A binder for this site on a bacterial putative pterin-4-alpha-carbinolamine dehydratase faces a mixed surface. It must cover exposed valine and isoleucine side chains on a helix while accommodating the arginine, lysines and glutamates around them, whose charges are costly to bury without partners.

Target sequence: MTEILNDADRDALLAELGPKGWTLTDDGKGIQCQFKFGTFPEALGWMVRMGIIAEKMNHHPEWTNVYNRVDVTLTSHDAGGLTTLDAKLARKMSAD

Starting binder, a three-helix miniprotein of 64 residues: QESFEELLRRFRPAREEILDGDDEDEEAQDERIEELSELLDELEEYMEQDPEAIAIFIRALARQ

The two are predicted to dock like this:
């Protein structure tokens, strides 16, 4: 079920994912992270994997790729705040 | 081991199993994602050695 995270759940999420590089966006309504890979094919393969997961979830990132770097922002524009889908996709992206 | 062409042939079904599968069975979905990840790791090795493999992979992504 998609729900806006309350303050306690948002703080817990950031405590979990902050060590992995996630931070709040300036407006506080999204989370963002930069991922670095060894090569462009590694970055491309990672984006394909995350894109397939995102499509299954029907929840998609805003992202930019430059060579071996992918800058990701997760937001739920229609909800007006961070949601459980943002959290779930962020965890998938940071799983190793 | 597996050729690039063999890996591409396995890629489409692996993607479709994730998209069409029952994601309420989290263990089964994790297994599907793990298989896709292993295929992508092998495809990446070819793409690192041959820029033409990158173009072929991108075309495979666009096919239905």
């Amino acid at each position: 079920m998609t729900e806006i995270l309350n303050d306690a759940d948002r703080d817990a999420l950031l405590a979990e994912l902050g060590p992995k590089g996630w931070t709040l966006t300036d407006d506080g309504k999204g989370i963002q992270c930069q991922f670095k890979f060894g090569t462009f094919p590694e970055a491309l393969g990672w984006m394909v994997r995350m894109g397939i997961i995102a499509e299954k979830m029907n929840h998609h990132p805003e992202w930019t790729n430059v060579y071996n770097r992918v800058d990701v922002t997760l937001t739920s524009h229609d909800a007006g705040g961070l949601t459980t889908l943002d959290a779930k996709l962020a965890r998938k992206m940071s799983a190793d | 081991q597996e050729s690039f062409e063999e890996l591409l042939r396995r890629f489409r079904p692996a993607r479709e199993e994730i998209l069409d599968g029952d994601d309420e069975d989290e263990e089964a979905q994790d297994e599907r994602i793990e298989e896709l990840s292993e295929l992508l790791d092998e495809l990446e090795e070819y793409m690192e050695q041959d820029p033409e493999a990158i173009a072929i992979f991108i075309r495979a992504l666009a096919r239905q």

All structures and outcomes here are inferred by computation, and none is measured. Each variant mutates the reference, meaning the best binder so far, which is initially the starting design.

Binder Leu36 rests on target Arg49 and Ile52, while binder Glu48 hydrogen-bonds to target Thr39, touches Pro41 and lies near Glu42. Would L36I with E48Y give a firmer predicted hold?

Prediction: No, a looser one. Ile36 only grazes target Ile52, and Tyr48 touches target Thr39 without the hydrogen bond. Either loss could outweigh the relief of separating two negative charges.

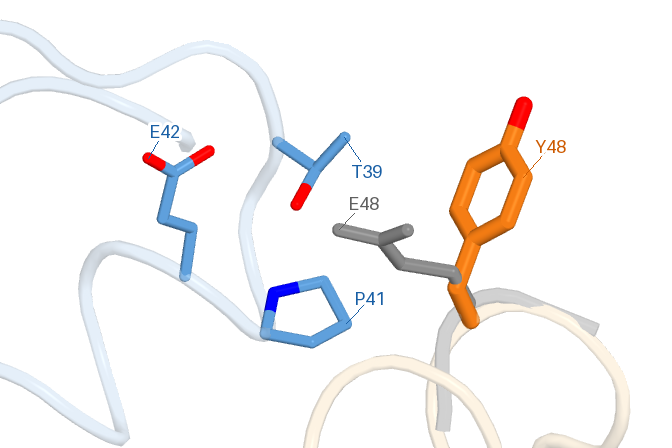
E48Y is shown with the old side chain gray, the new one orange, and target Thr39, Pro41 and Glu42 blue. The close-ups each come from a single predicted structure, whose polar contacts are dashed; the text follows the consensus of the predictions, so the two can differ.

In binder helix 2, Ser37 hydrogen-bonds to target Arg49, and the binder's own Glu42 has no lasting target contact. State whether S37T with E42G should be favourable or unfavourable.

Prediction: Favourable, and this variant becomes the reference. Thr37 keeps the bond and Gly42 stays off the interface, while binder Ile54 leaves target Phe40. The contacts do not explain the gain.

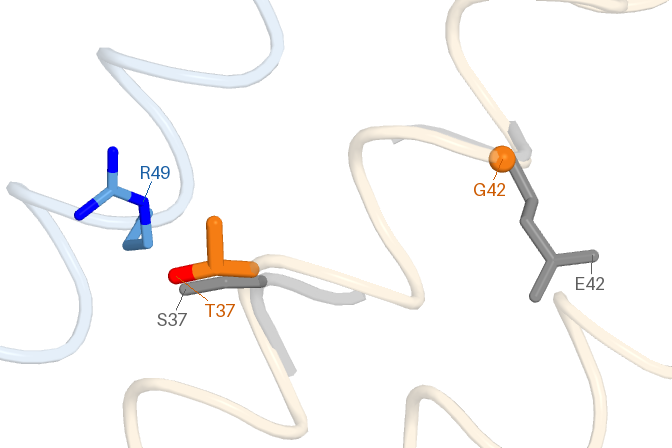
S37T and E42G are shown with target Arg49.

Leu19 in binder helix 1 lies against target Ile52, Glu55 and Lys56, whereas binder Leu39 is off the interface. Is binding expected to be better or worse after L19F with L39I?

Prediction: Worse, apparently. Phe19 keeps the same partners and Ile39 gains none. Binder Ile18 and Asp23 pick up target Lys56, but binder Glu44 loses target Pro41, leaving no clear cause.

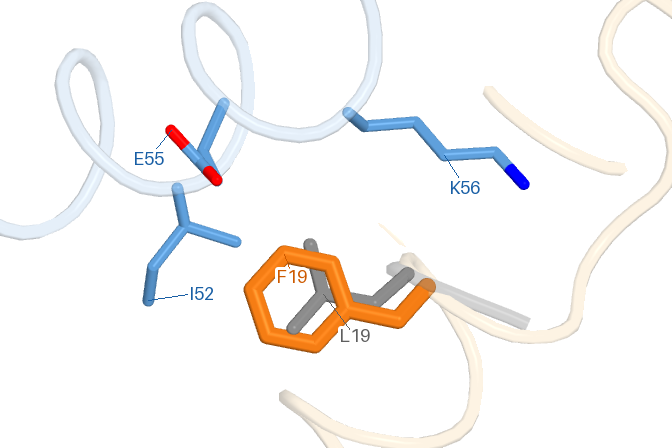
L19F is shown beside target Ile52, Glu55 and Lys56.

Binder Ile18 sits on target Ile52, and binder Gln29 just brushes target Lys56. With I18W and Q29W, would the modelled binder hold on more firmly?

Prediction: No, far less firmly. No reliable bound arrangement emerges. Two bulky indole rings may be more than this part of the interface can accommodate.

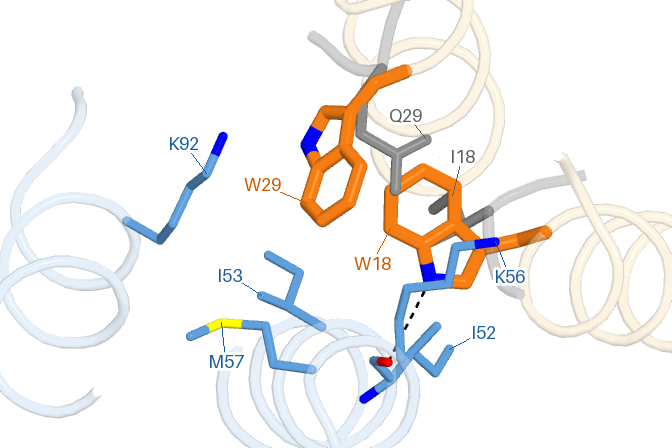
I18W and Q29W are shown with target Ile52, Ile53, Lys56, Met57 and Lys92.

Binder Leu19 contacts target Ile52, Glu55 and Lys56; at the other end of the site, binder Glu48 meets target Thr39 and Pro41. Should L19F with E48K be favourable or unfavourable?

Prediction: Strongly unfavourable. The binder cannot be placed with confidence. Charge alone would favour lysine near target Glu42, so simple electrostatics does not account for this result.

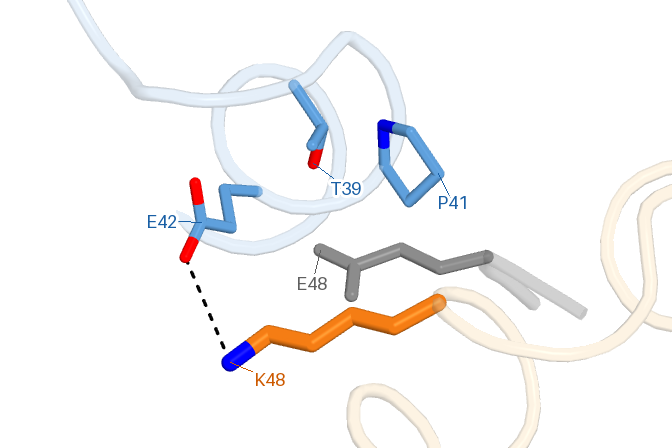
E48K is shown near target Thr39, Pro41 and Glu42.

Binder Phe11 covers target Val48 and Ile52, and binder Leu19 shares that isoleucine. Would predicted binding be better or worse after F11S with L19Y?

Prediction: Much worse, with no dependable docking geometry. Trading a phenyl ring for a small polar serine plausibly uncovers the hydrophobic patch, although the tyrosine may also contribute.

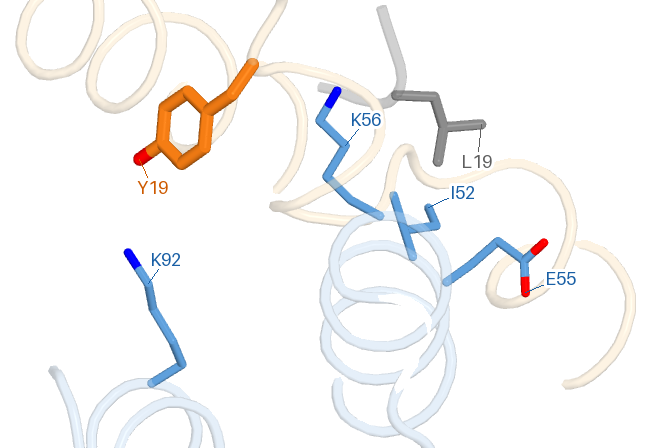
L19Y is overlaid on the reference pose, with target Ile52, Glu55, Lys56 and Lys92.

In binder helix 2, Gln29 skims target Lys56, and Glu44 lies against target Pro41, Glu42 and Gly45. Would Q29F with E44V tighten the predicted hold?

Prediction: Yes, and both mutations enter the reference. Phe29 settles against target Lys56, and Val44 retains target Pro41 and Glu42. The ring probably covers the lysine's hydrocarbon stem, while valine removes an acid beside a target acid. Their separate contributions are unknown.

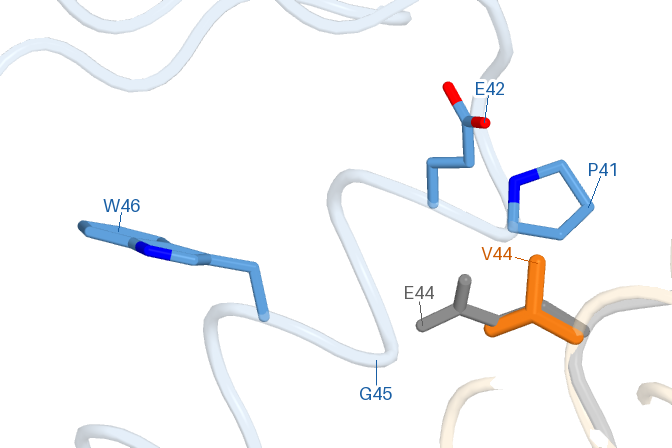
E44V is shown with target Pro41, Glu42, Gly45 and Trp46.

Binder Arg15 leans on target Ile52, and Gly21 in the binder's loop makes a backbone hydrogen bond to target Lys56. State whether R15F with G21W should be favourable or unfavourable.

Prediction: Very unfavourable. Phe15 still touches target Ile52, but Trp21 exchanges the hydrogen bond for packing. Binder Phe11 and Leu19 both lose that isoleucine, suggesting that the added bulk displaces helix 1.

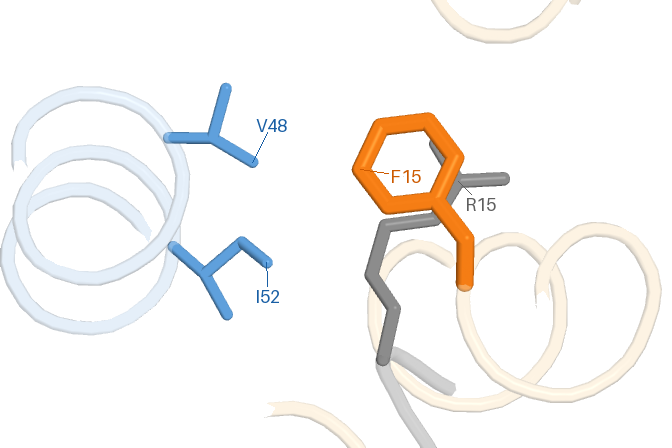
R15F is shown beside target Val48 and Ile52.

Binder Leu19 spans target Ile52, Glu55 and Lys56, and binder Leu36 bridges target Arg49 and Ile52. Is better or worse binding expected after L19V with L36F?

Prediction: Far worse. Phe36 keeps its partners, but Val19 retains only the backbone hydrogen bond to target Lys56, and binder Phe11 loses target Ile52. Valine is probably too short to fill the leucine's place.

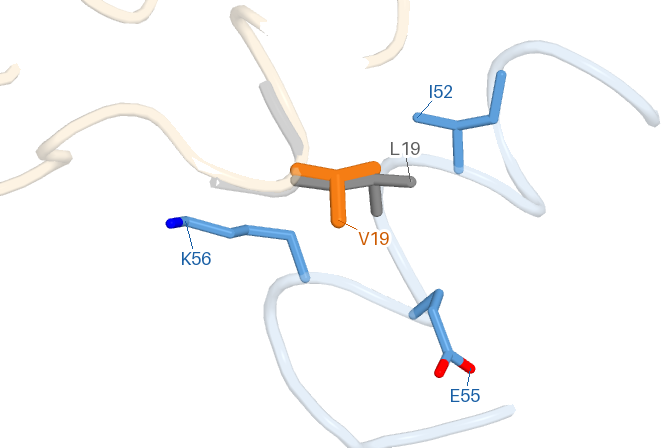
L19V is shown with target Ile52, Glu55 and Lys56.

Binder Arg15 touches target Ile52, and binder Asp30 forms a salt bridge with target Lys92. Would R15F with D30Q give a firmer modelled grip?

Prediction: No, a much weaker one. Phe15 stays on the isoleucine, while neutral Gln30 has no stable partner. The missing salt bridge is a likely cost, though R15F may share the blame.

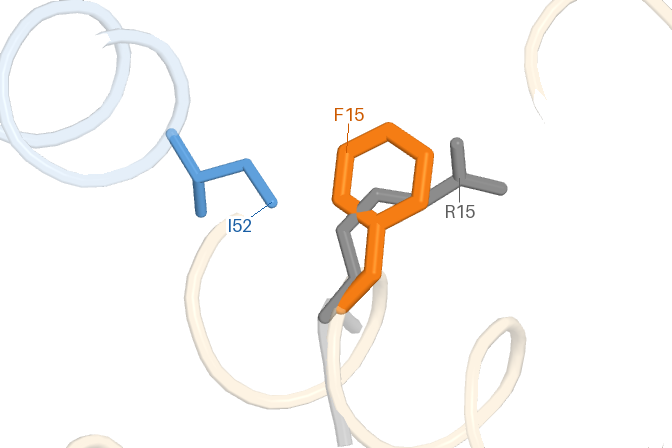
R15F is shown against target Ile52.

Binder Ile18 contacts target Ile52, and Phe57 in binder helix 3 covers target Leu44 and Val48. Should I18L with F57I be favourable or unfavourable?

Prediction: Highly unfavourable, and the binder's position becomes uncertain. Both replacements remain hydrophobic, which suggests that shape and reach matter on this patch as well as greasiness.

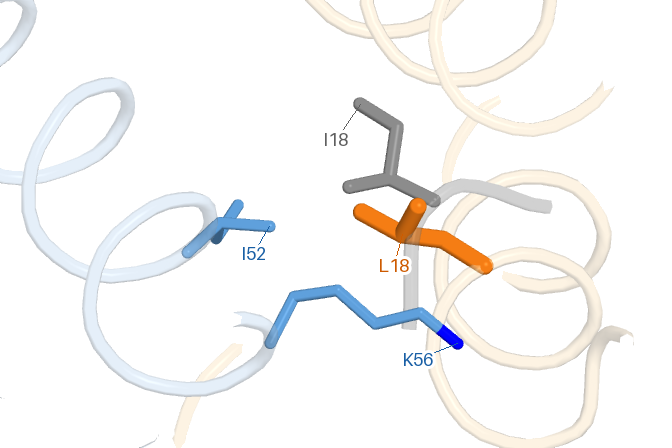
I18L is shown near target Ile52 and Lys56.

Binder Asp30 pairs with target Lys92, and binder Glu48 hydrogen-bonds to target Thr39. Would computed binding be better or worse after D30R with E48L?

Prediction: Much worse, with no trustworthy model of the complex. Arginine would put a positive charge opposite the lysine, probably turning attraction into repulsion. The leucine's effect cannot be separated.

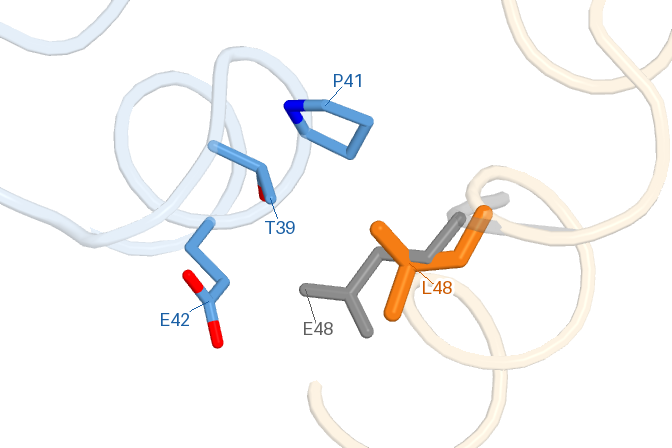
E48L is shown with target Thr39, Pro41 and Glu42.

Binder Arg15 rests on target Ile52, and Leu61 in binder helix 3 on target Val48. With R15W and L61N, is the binder expected to hold more firmly?

Prediction: No, far less firmly. Trp15 keeps its contact, but Asn61 has none. Binder Leu19 also loses target Ile52, and binder Phe57 loses target Leu44. A polar amide likely suits the valine poorly, and the indole may crowd its neighbours.

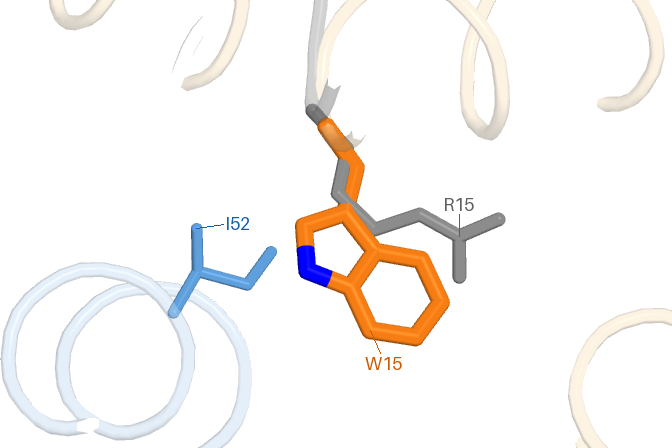
R15W is shown beside target Ile52.

Binder Leu40 lies on target Val48 and Arg49, while binder Glu48 bonds to target Thr39 close to target Glu42. State whether L40T with E48K should be favourable or unfavourable.

Prediction: Favourable, making this the reference. Thr40 hydrogen-bonds to target Arg49, and Lys48 lies against target Pro41 and Glu42. Binder Asp23 gains a salt bridge and backbone hydrogen bond to target Lys88, although binder Phe11 and Phe57 shed some packing. A polar partner for the arginine and less acid repulsion plausibly help. E48K fares badly alongside L19F in an earlier reference, so its value may depend on its company.

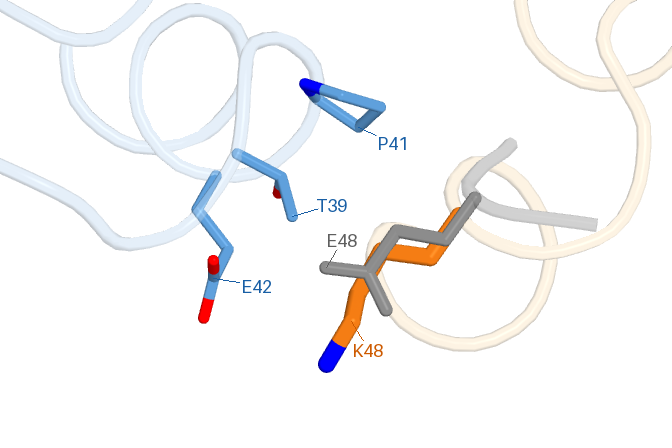
E48K is shown beside target Thr39, Pro41 and Glu42.

In the binder's loop, Gly21 bonds through the backbone to target Lys56, and Asp23 touches that lysine and pairs with target Lys88. Is predicted binding better or worse after G21E with D23W?

Prediction: Far worse. Glu21 keeps the backbone bond, and Trp23 spreads over target Lys56, Met57, Leu85 and Lys88. Both polar links to target Lys88 vanish, and binder Phe29 loses it too. Broader packing apparently cannot replace them, though losing glycine may also strain the loop.

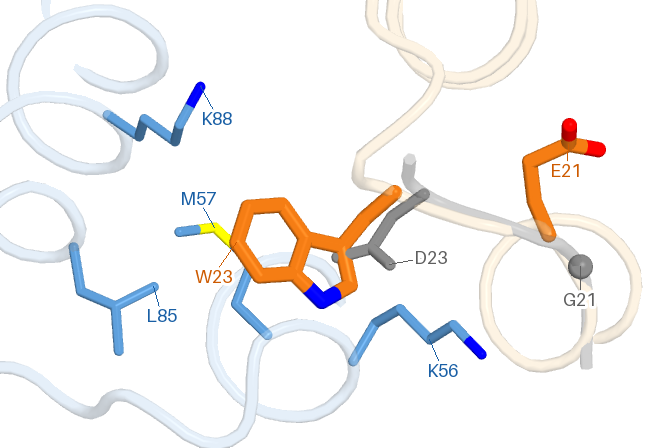
D23W and G21E are shown with target Lys56, Met57, Leu85 and Lys88.

Binder Leu19 meets target Ile52, Glu55 and Lys56, while binder Ile58 has no persistent target contact. Would L19F with I58L strengthen the predicted hold?

Prediction: No, it is about as firm, and the reference stands. Phe19 preserves the leucine's contacts and Leu58 adds none. Phenylalanine seems tolerable in this background, without offering an advantage.

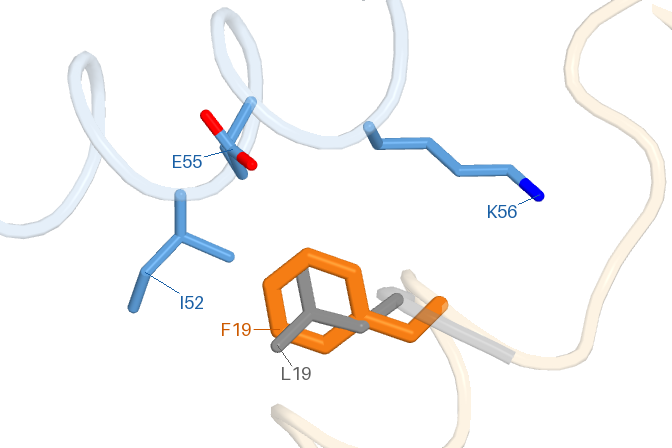
L19F is shown against target Ile52, Glu55 and Lys56.

Binder Glu26 forms salt bridges with target Lys88 and Lys92, and binder Leu36 contacts target Arg49 and Ile52. Should E26D with L36R be favourable or unfavourable?

Prediction: Strongly unfavourable, with no convincing placement of the binder. The shorter acid may struggle to reach both lysines, and the new arginine may be repelled by target Arg49.

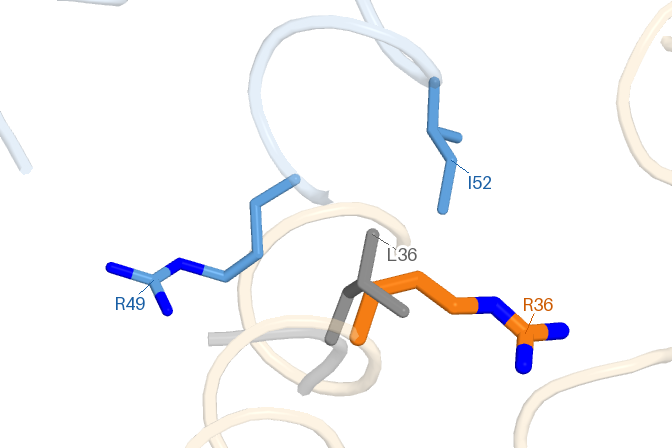
L36R is shown near target Arg49 and Ile52.

Binder Arg15 touches target Ile52, and binder Ile33 touches target Ile53 and Lys92. Would modelled binding be better or worse after R15A with I33V?

Prediction: Worse. Ala15 and Val33 keep their isoleucine contacts, but Val33 misses target Lys92. Binder Asp23 also loses target Lys88, and binder Phe29 loses target Met57. The smaller side chains probably loosen the fit.

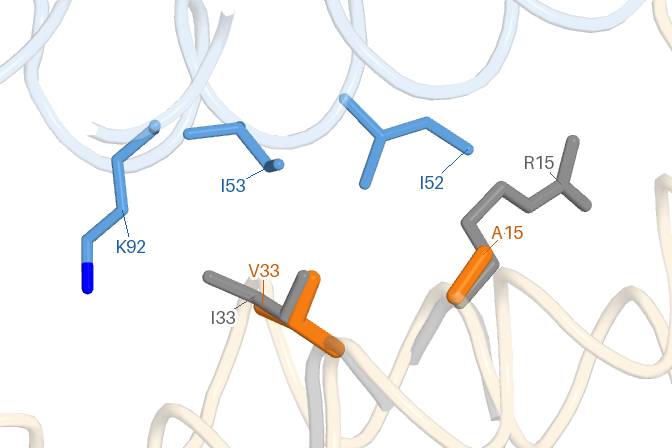
I33V and R15A are shown with target Ile52, Ile53 and Lys92.

Binder Asp30 pairs with target Lys92, and binder Leu39 lies outside the interface. With D30E and L39I, would the predicted hold be firmer?

Prediction: No, about the same, so neither mutation is kept. Glu30 preserves the salt bridge and Ile39 makes no lasting contact. Charge appears to matter more than length at binder position 30.

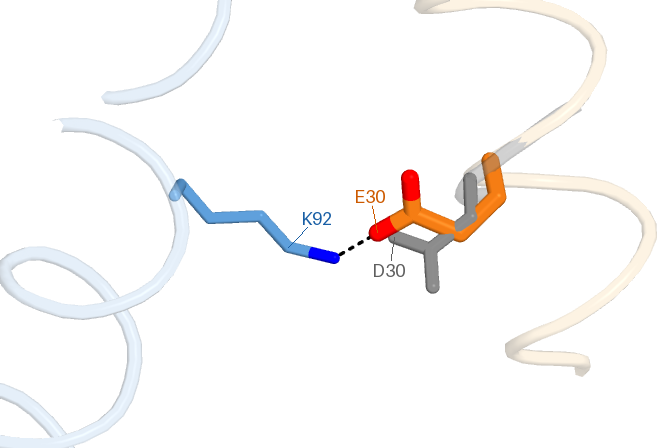
D30E is shown beside target Lys92.

The best design overall carries Q29F, S37T, L40T, E42G, E44V and E48K. It is predicted to bind far better than the start, with a confidently modelled interface.

Final sequence: QESFEELLRRFRPAREEILDGDDEDEEAFDERIEELTELTDGLVEYMKQDPEAIAIFIRALARQ

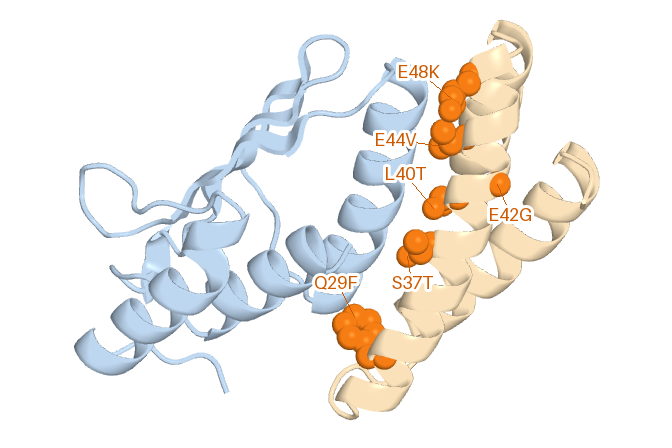
The final complex is shown with the target pale blue, the binder pale orange and side chains that differ from the start as orange spheres.

The predictions favour a closely fitted hydrophobic centre. Binder Phe11, Arg15, Ile18, Leu19 and Leu36 surround target Ile52, binder Ile33 covers target Ile53, and binder Phe57 and Leu61 cover target Val48. Binder position 19 seems to need at least a leucine's reach, and no variant replacing binder Arg15 does well.

Around that centre, they favour partners matched to the target's charges. Acids at binder positions 23, 26 and 30 face target Lys88 and Lys92, while binder Phe29 lies among those lysines, target Lys56 and Met57. Small hydroxyl side chains at binder positions 37 and 40 hydrogen-bond to target Arg49. Near target Pro41 and Glu42, the favoured design replaces acids with binder Val44 and Lys48.

Because mutations come in pairs, these preferences remain inferences. The predictions argue against tryptophans in helix 1 or the following loop, smaller or polar replacements over the hydrophobic centre, and neutralising or reversing the acids that face the target's lysines.